Researcher: The target is a DUF2158 domain-containing protein, possibly just one domain of it: MIKDKEYLATLSQKPTRATDFKVGDKVTFTNDNGVVFTGLKVIGFSTAPFNGRFIHLDTDCYWMPKRPDQLTLEQ

The starting binder is a nanobody, numbered sequentially along its chain: QVQLQESGGGLVQAGGSLRLSCAASGSFLSISNAGWYRQAPGKQRELVAHSNSGGITKYADSVKGRFTISRDNAKNTVYLQMNSLKPEDTAVYYCNALIQLSRNLYHMYWGQGTQVTVSS

Predicted complex (target, then binder):
């Protein structure tokens, strides 16, 4: 996936809401339809959360943050 | 067990070409999104080229018009055709792919990398 460098620079490298997740964490994402994506990495945090979504992952849609309840820490 | 293996790297003169391959092996349903990344010494890994499951491709500005990502689904292989190579393209090149393991399960795999060295 091509990440817009300018967009990625807008993400905080520290949590912008209360969470135990950190940049570099390996995570599993489960979407609202129950589809599971494993082996992903946290890449940053949104400064403008949308419906509780503020955790960005290294996926195609890196600009679409996830909610903490959709993620579990791997390892 | 799924594995990604890069090949096709090596030493090439500036202006030359290389074709990298990333072969997925093991038991899985499909390759979804796939991409090529590179990392030069002392630098962060950067995305070079990406192909989504629908065939839409995107490229870093530094390689547009010179590099082409493609797939051969029958061979479970993703390619990076690298033309008009420059010394600044020197790096270890990694592939990654989001692999569908079952109907509702995907995993992001990484290859181990292949060295590309472009001499002036």
């Amino acid at each position: 996936m091509i990440k817009d460098k300018e967009y990625l620079a807008t993400l905080s490298q520290k949590p912008t809401r209360a969470t135990d997740f950190k940049v570099g964490d390996k995570v599993t994402f489960t979407n609202d339809n129950g589809v599971v994506f494993t082996g992903l990495k946290v890449i940053g945090f949104s400064t403008a959360p949308f419906n509780g979504r503020f955790i960005h992952l290294d996926t195609d849609c890196y600009w679409m943050p996830k909610r903490p309840d959709q993620l579990t820490l791997e390892q | 067990q799924v594995q990604l293996q890069e090949s096709g790297g090596g030493l090439v003169q500036a202006g030359g070409s290389l074709r990298l391959s990333c072969a997925a092996s093991g038991s899985f349903l499909s390759i979804s999104n796939a991409g090529w990344y590179r990392q030069a010494p002392g630098k962060q890994r950067e995305l070079v080229a990406h192909s989504n499951s629908g065939g839409i491709t995107k490229y870093a500005d530094s390689v547009k018009g010179r590099f082409t990502i493609s797939r051969d689904n029958a061979k479970n292989t993703v390619y990076l055709q690298m033309n008009s190579l420059k010394p600044e393209d020197t790096a270890v090149y990694y592939c990654n792919a989001l692999i569908q393991l079952s109907r509702n399960l995907y995993h992001m795999y990484w290859g181990q990398g292949t060295q590309v060295t472009v001499s002036s």

Where do the two meet?

Modeller: The site covers the target's stretch from G34 to L40, its loop from D58 to D60, and its N-terminus. The binder's CDR3 runs alongside the target's strand, with N104, Y106 and M108 making backbone hydrogen bonds to target V36 and T38. Binder N33 in CDR1 and H50 in CDR2 hydrogen-bond to target D60, while binder L47 and K58 rest against target I2.

These structures are predictions, and every binding outcome is computed from them rather than measured. Each design is compared with the reference, the best one so far, which is initially the starting nanobody.

Researcher: Take Y106L. This CDR3 tyrosine lies against target V35 and F37, and its backbone bonds to V36 and T38. What does leucine do?

Modeller: Predicted binding is weaker. Leucine keeps the backbone bonds and the contact with target F37, but neither it nor binder N104 now packs against V35. The smaller side chain probably covers this hydrophobic patch less well than the ring.

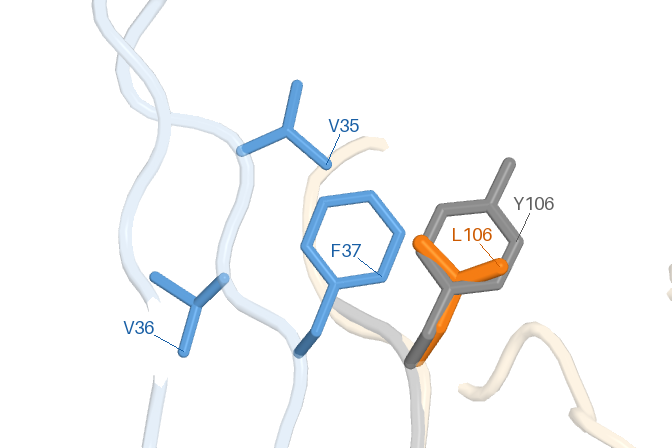
Y106L beside target V35, V36 and F37, with the old side chain gray, the new one orange and target residues blue. Dashes in these pictures mark polar contacts in a single prediction; the discussion ignores those that don't recur across predictions.

Researcher: What about Y59R in CDR2, where the tyrosine has no lasting contact with the target?

Modeller: Predicted binding is essentially unchanged, so the edit is not kept. Arginine only grazes target I2, apparently too little to matter.

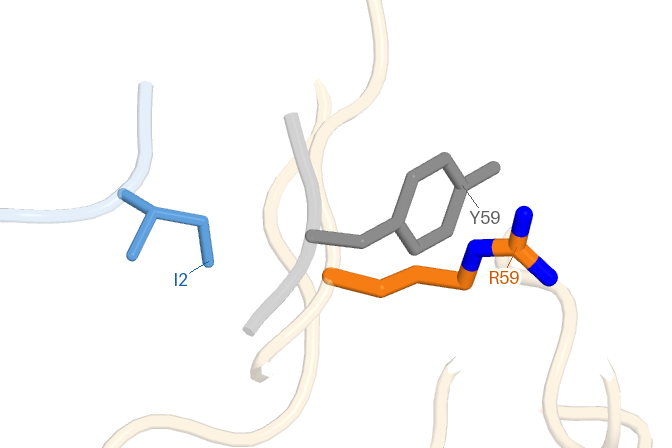
The binder's Y59R edit, shown with target I2.

Researcher: Y106R puts arginine in place of the ring that covers target V35 and F37. How does it fare?

Modeller: Predicted affinity falls sharply, and the binder has no reliable placement from which to read contacts. A flexible, charged side chain is probably a poor match for those two nonpolar residues.

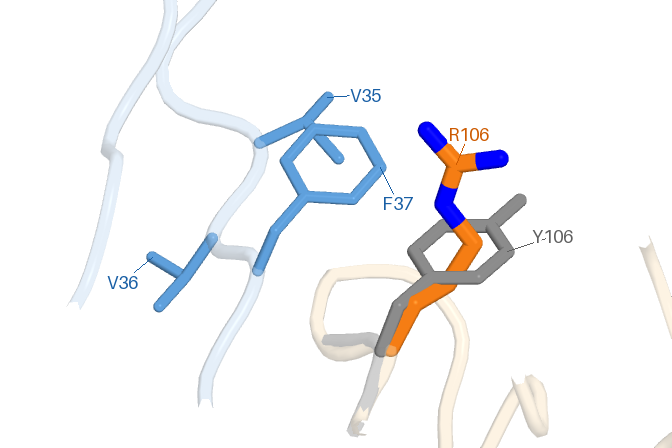
Y106R overlaid on the reference pose, with target V35, V36 and F37.

Researcher: And Y59T, a small polar residue replacing the CDR2 tyrosine that makes no steady contact?

Modeller: Computed binding stays about level, and the reference stands. Threonine does not engage the target either. With a long charged residue and a short polar one both tolerated, this position seems peripheral.

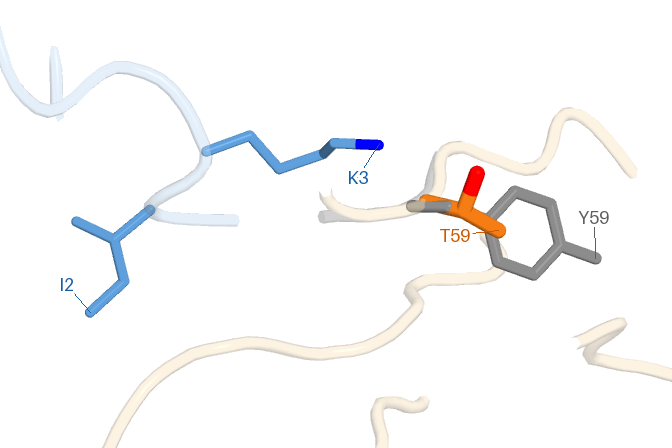
The binder's Y59T edit, with target I2 and K3.

Researcher: Y106D swaps the tyrosine on target V35 and F37 for a short acid. What happens?

Modeller: It is predicted to diminish binding greatly, leaving the binding arrangement uncertain. Aspartate offers little nonpolar surface, and burying its charge would cost favorable interactions with water. Neither sign of charge appears to suit this patch.

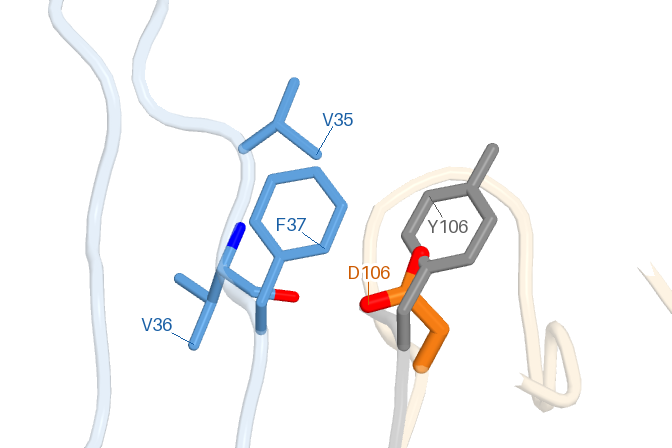
Y106D superimposed on the reference pose, beside target V35, V36 and F37.

Researcher: Next door in CDR3, H107 leans on target T38 and hydrogen-bonds to it. What comes of H107L?

Modeller: Computed binding goes down a long way, and no convincing complex emerges. Leucine's side chain cannot hydrogen-bond, so the loss of histidine's polar link to the threonine is a plausible cause.

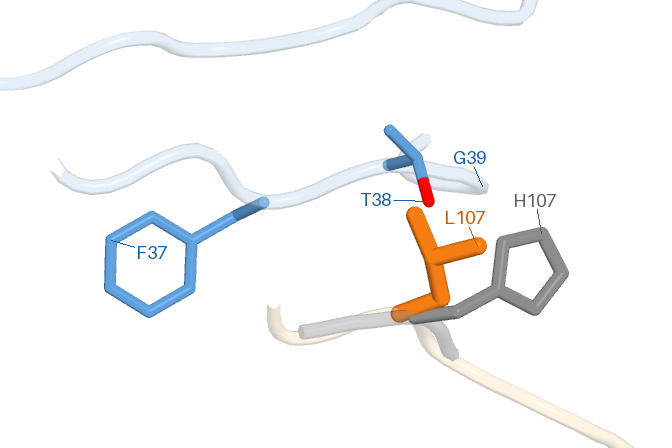
H107L placed on the reference pose, with target F37, T38 and G39.

Researcher: With Y106I, isoleucine takes over the spot against target V35 and F37. What is the prediction?

Modeller: Predicted binding is much weaker, with no dependable pose. Being hydrophobic is evidently not enough, and all four replacements suggest a need for the broad aromatic ring. Isoleucine branches closer to the backbone than leucine, which might explain its larger penalty.

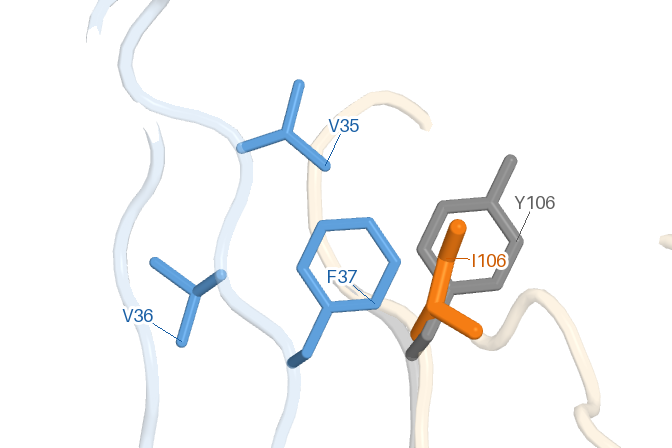
Y106I with target V35, V36 and F37.

Researcher: N52G removes a CDR2 side chain that only brushes target D60. Does that register?

Modeller: Predicted affinity holds roughly steady, and the edit is not carried forward. Glycine is in similarly faint contact with target D60, so the asparagine probably contributes little.

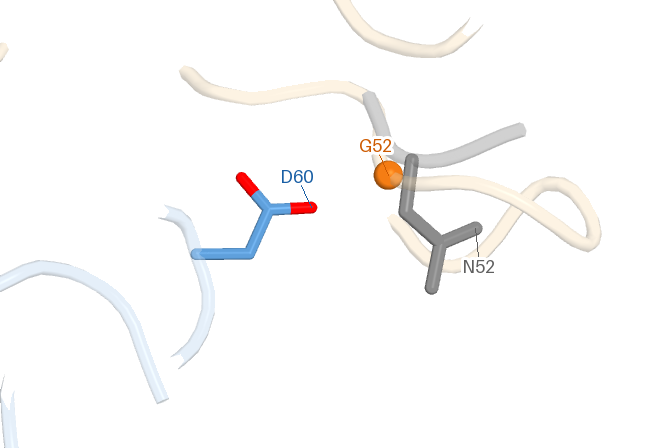
The binder's N52G edit near target D60.

Researcher: H107Y exchanges the histidine that packs and bonds with target T38 for another ring with a polar group. How does that compare?

Modeller: Predicted binding is greatly reduced, and the binder's position becomes unclear. Tyrosine can hydrogen-bond, but its hydroxyl sits much farther out than histidine's nitrogens. The size of the ring and the placement of its polar atoms both seem to matter.

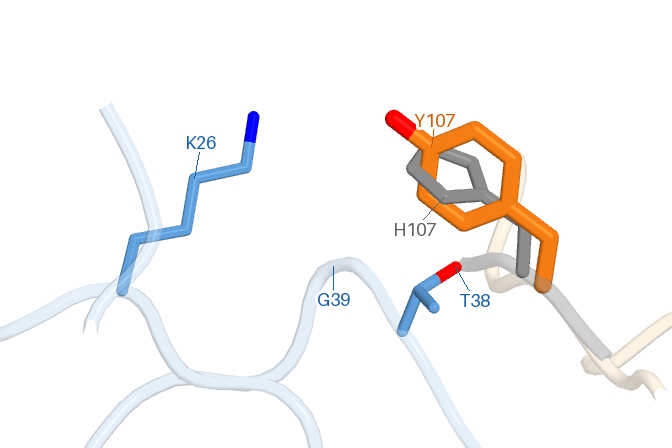
H107Y with target K26, T38 and G39.

Researcher: L105 in CDR3 rests on target V36. What does its isomer do, in L105I?

Modeller: Predicted affinity falls. Isoleucine hardly reaches target V36, so shifting the branch toward the backbone likely takes bulk away from where it meets the valine.

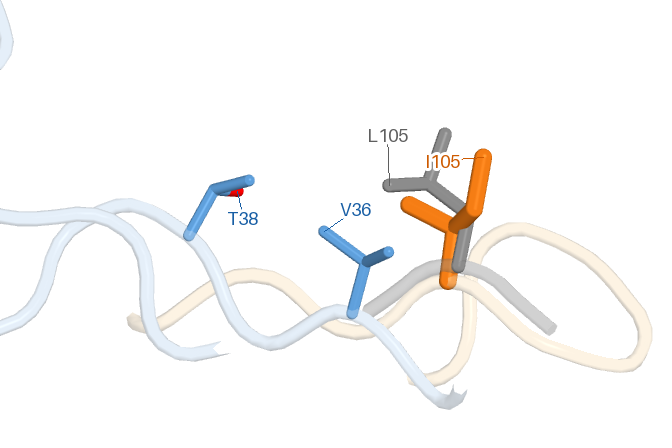
L105I beside target V36 and T38.

Researcher: Near the base of CDR3, L98 touches target F37. What about L98F?

Modeller: This edit is predicted to boost binding, and the design becomes the reference. Phenylalanine keeps target F37 and also reaches L40 and T59, while binder M108 gains contact with target D58. The larger ring seems to fill a mostly nonpolar space between the target's strand and its neighboring loop.

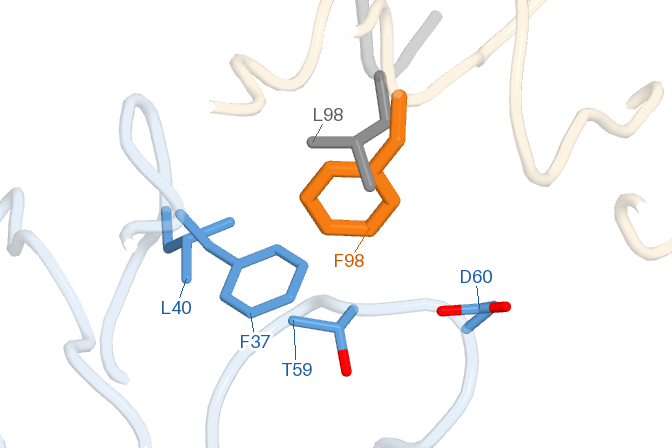
L98F among target F37, L40, T59 and D60.

Researcher: On that background, L105F puts phenylalanine where leucine rests on target V36. What follows?

Modeller: Computed binding goes down. The ring touches both V36 and T38 on the target, so the wider contact does not explain the result. One possibility is that a wholly nonpolar ring crowds the threonine's hydroxyl without offering it a partner.

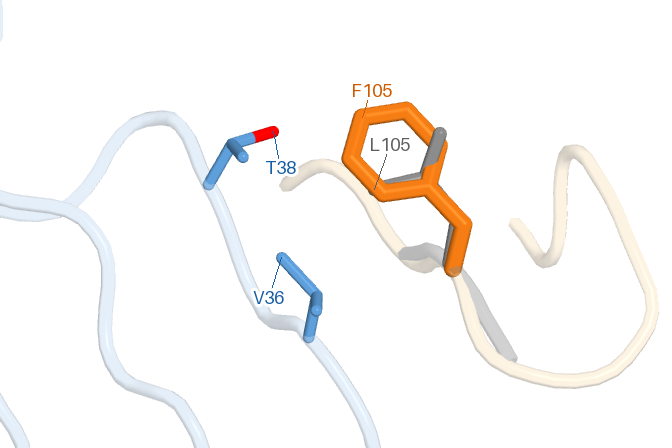
L105F with target V36 and T38.

Researcher: H107D places an acid where histidine packs against and bonds to target T38. How does it do?

Modeller: Predicted affinity falls steeply, and no trustworthy pose remains. Aspartate can accept hydrogen bonds, but it is shorter, charged and has no ring. Since leucine and tyrosine also fare badly, the position probably needs histidine's particular combination of shape and polarity.

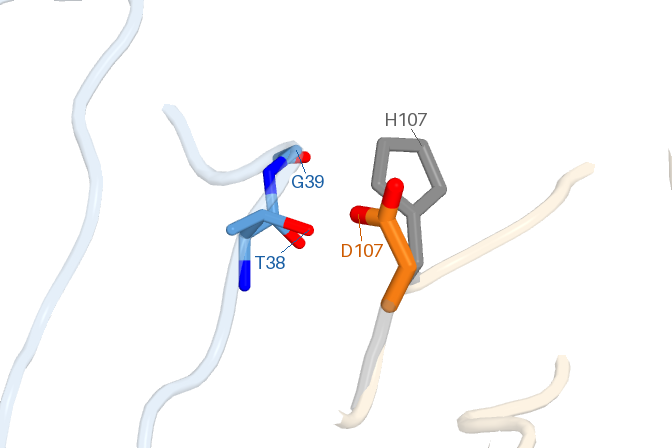
H107D laid over the reference pose, with target T38 and G39.

Researcher: F98Y adds a hydroxyl to the ring now sitting against target F37, L40 and T59. What is the effect?

Modeller: Predicted binding is reduced. Tyrosine keeps target F37 and T59, touches D60 and hydrogen-bonds to its backbone, and binder H107 picks up target G39. However, the contact with target L40 disappears. The new bond may not repay the lost hydrophobic packing and the cost of taking a hydroxyl out of water.

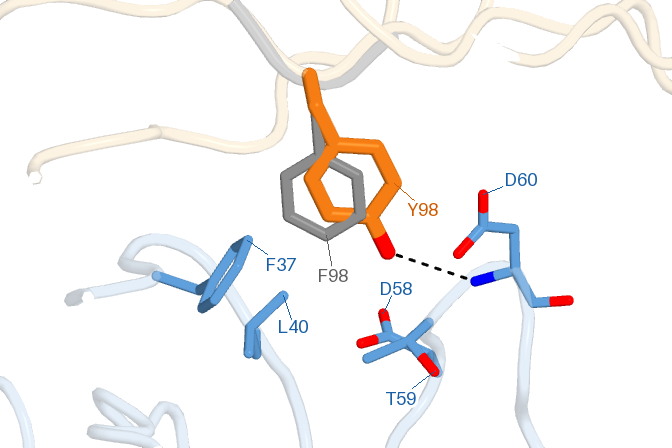
F98Y with target F37, L40, D58, T59 and D60.

Researcher: N104 in CDR3 touches target V35 and pairs its backbone with V36. What does N104D give?

Modeller: Predicted binding is far weaker. Aspartate makes the same contacts, though the binder shifts on the target. Those contacts do not account for the drop, but a negative charge beside the nonpolar valine could be unfavorable.

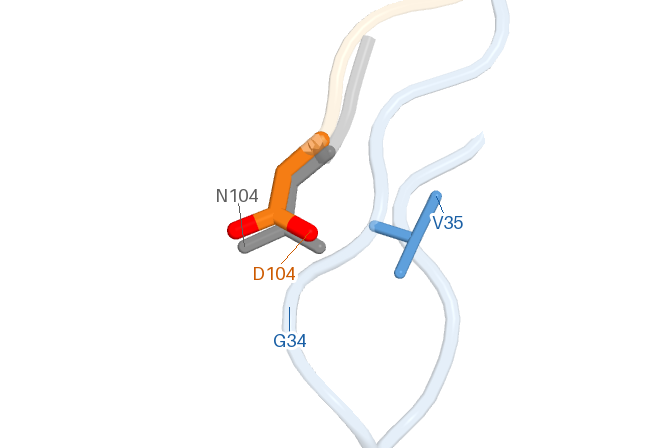
N104D next to target G34 and V35.

Researcher: M108 in CDR3 has a backbone bond to target T38 and lies against target L40 and D58. What about M108L?

Modeller: The edit is predicted to diminish binding. Leucine retains the backbone bond and the packing on target L40 but loses D58. Methionine's longer, unbranched side chain is probably better able to span both.

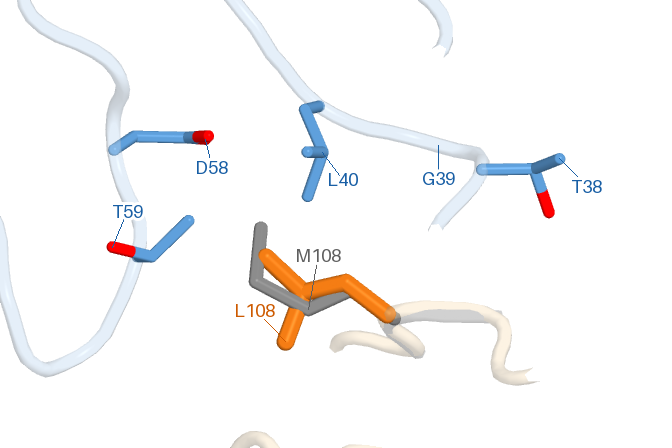
M108L with target T38, G39, L40, D58 and T59.

Researcher: L105H brings histidine to the place where leucine packs against target V36. How does it turn out?

Modeller: Predicted binding is improved, making this design the reference. Histidine packs against target V36 and T38 and also hydrogen-bonds to T38. Phenylalanine touches the same two residues without that bond, which suggests the gain comes from a compact ring that can partner the threonine.

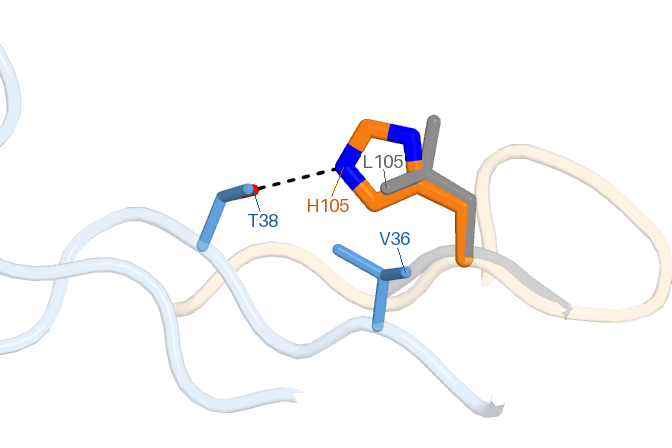
L105H beside target V36 and T38.

Researcher: Which design is best overall?

Modeller: The one carrying L98F+L105H. Its predicted binding is much stronger than the starting nanobody's, and its interface is modelled with confidence.

Its sequence is: QVQLQESGGGLVQAGGSLRLSCAASGSFLSISNAGWYRQAPGKQRELVAHSNSGGITKYADSVKGRFTISRDNAKNTVYLQMNSLKPEDTAVYYCNAFIQLSRNHYHMYWGQGTQVTVSS

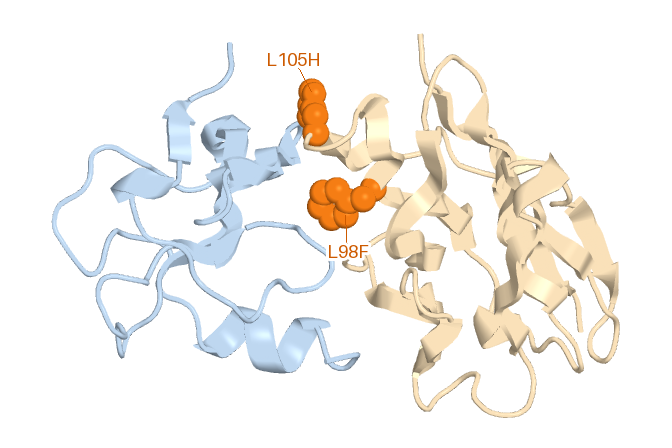
The final complex, with the target pale blue, the binder pale orange and the side chains changed from the start as orange spheres.

Researcher: So what does this target want from a binder?

Modeller: The predictions favor a CDR3 that pairs its backbone with target V36 and T38 and matches each side chain to the surface beside it. On the binder, that means tyrosine at 106 over target V35 and F37, phenylalanine at 98 against target F37, L40 and T59, and methionine at 108 reaching target L40 and D58. Target T38 is best served by histidines at binder 105 and 107, each packing and hydrogen-bonding, and binder 104 does better as a neutral asparagine than as an acid.

Binder N33 and H50 bond to target D60 in both the starting and final designs, though no edit tests their importance. Binder positions 52 and 59 tolerate the changes tried.

The predictions argue against aspartate at 104, 106 or 107, arginine or aliphatic residues at 106, and leucine or tyrosine at 107. They also disfavor isoleucine or phenylalanine at 105, tyrosine at 98 and leucine at 108. Extra contacts appear to help only when the side chain's shape and polarity suit that part of the target.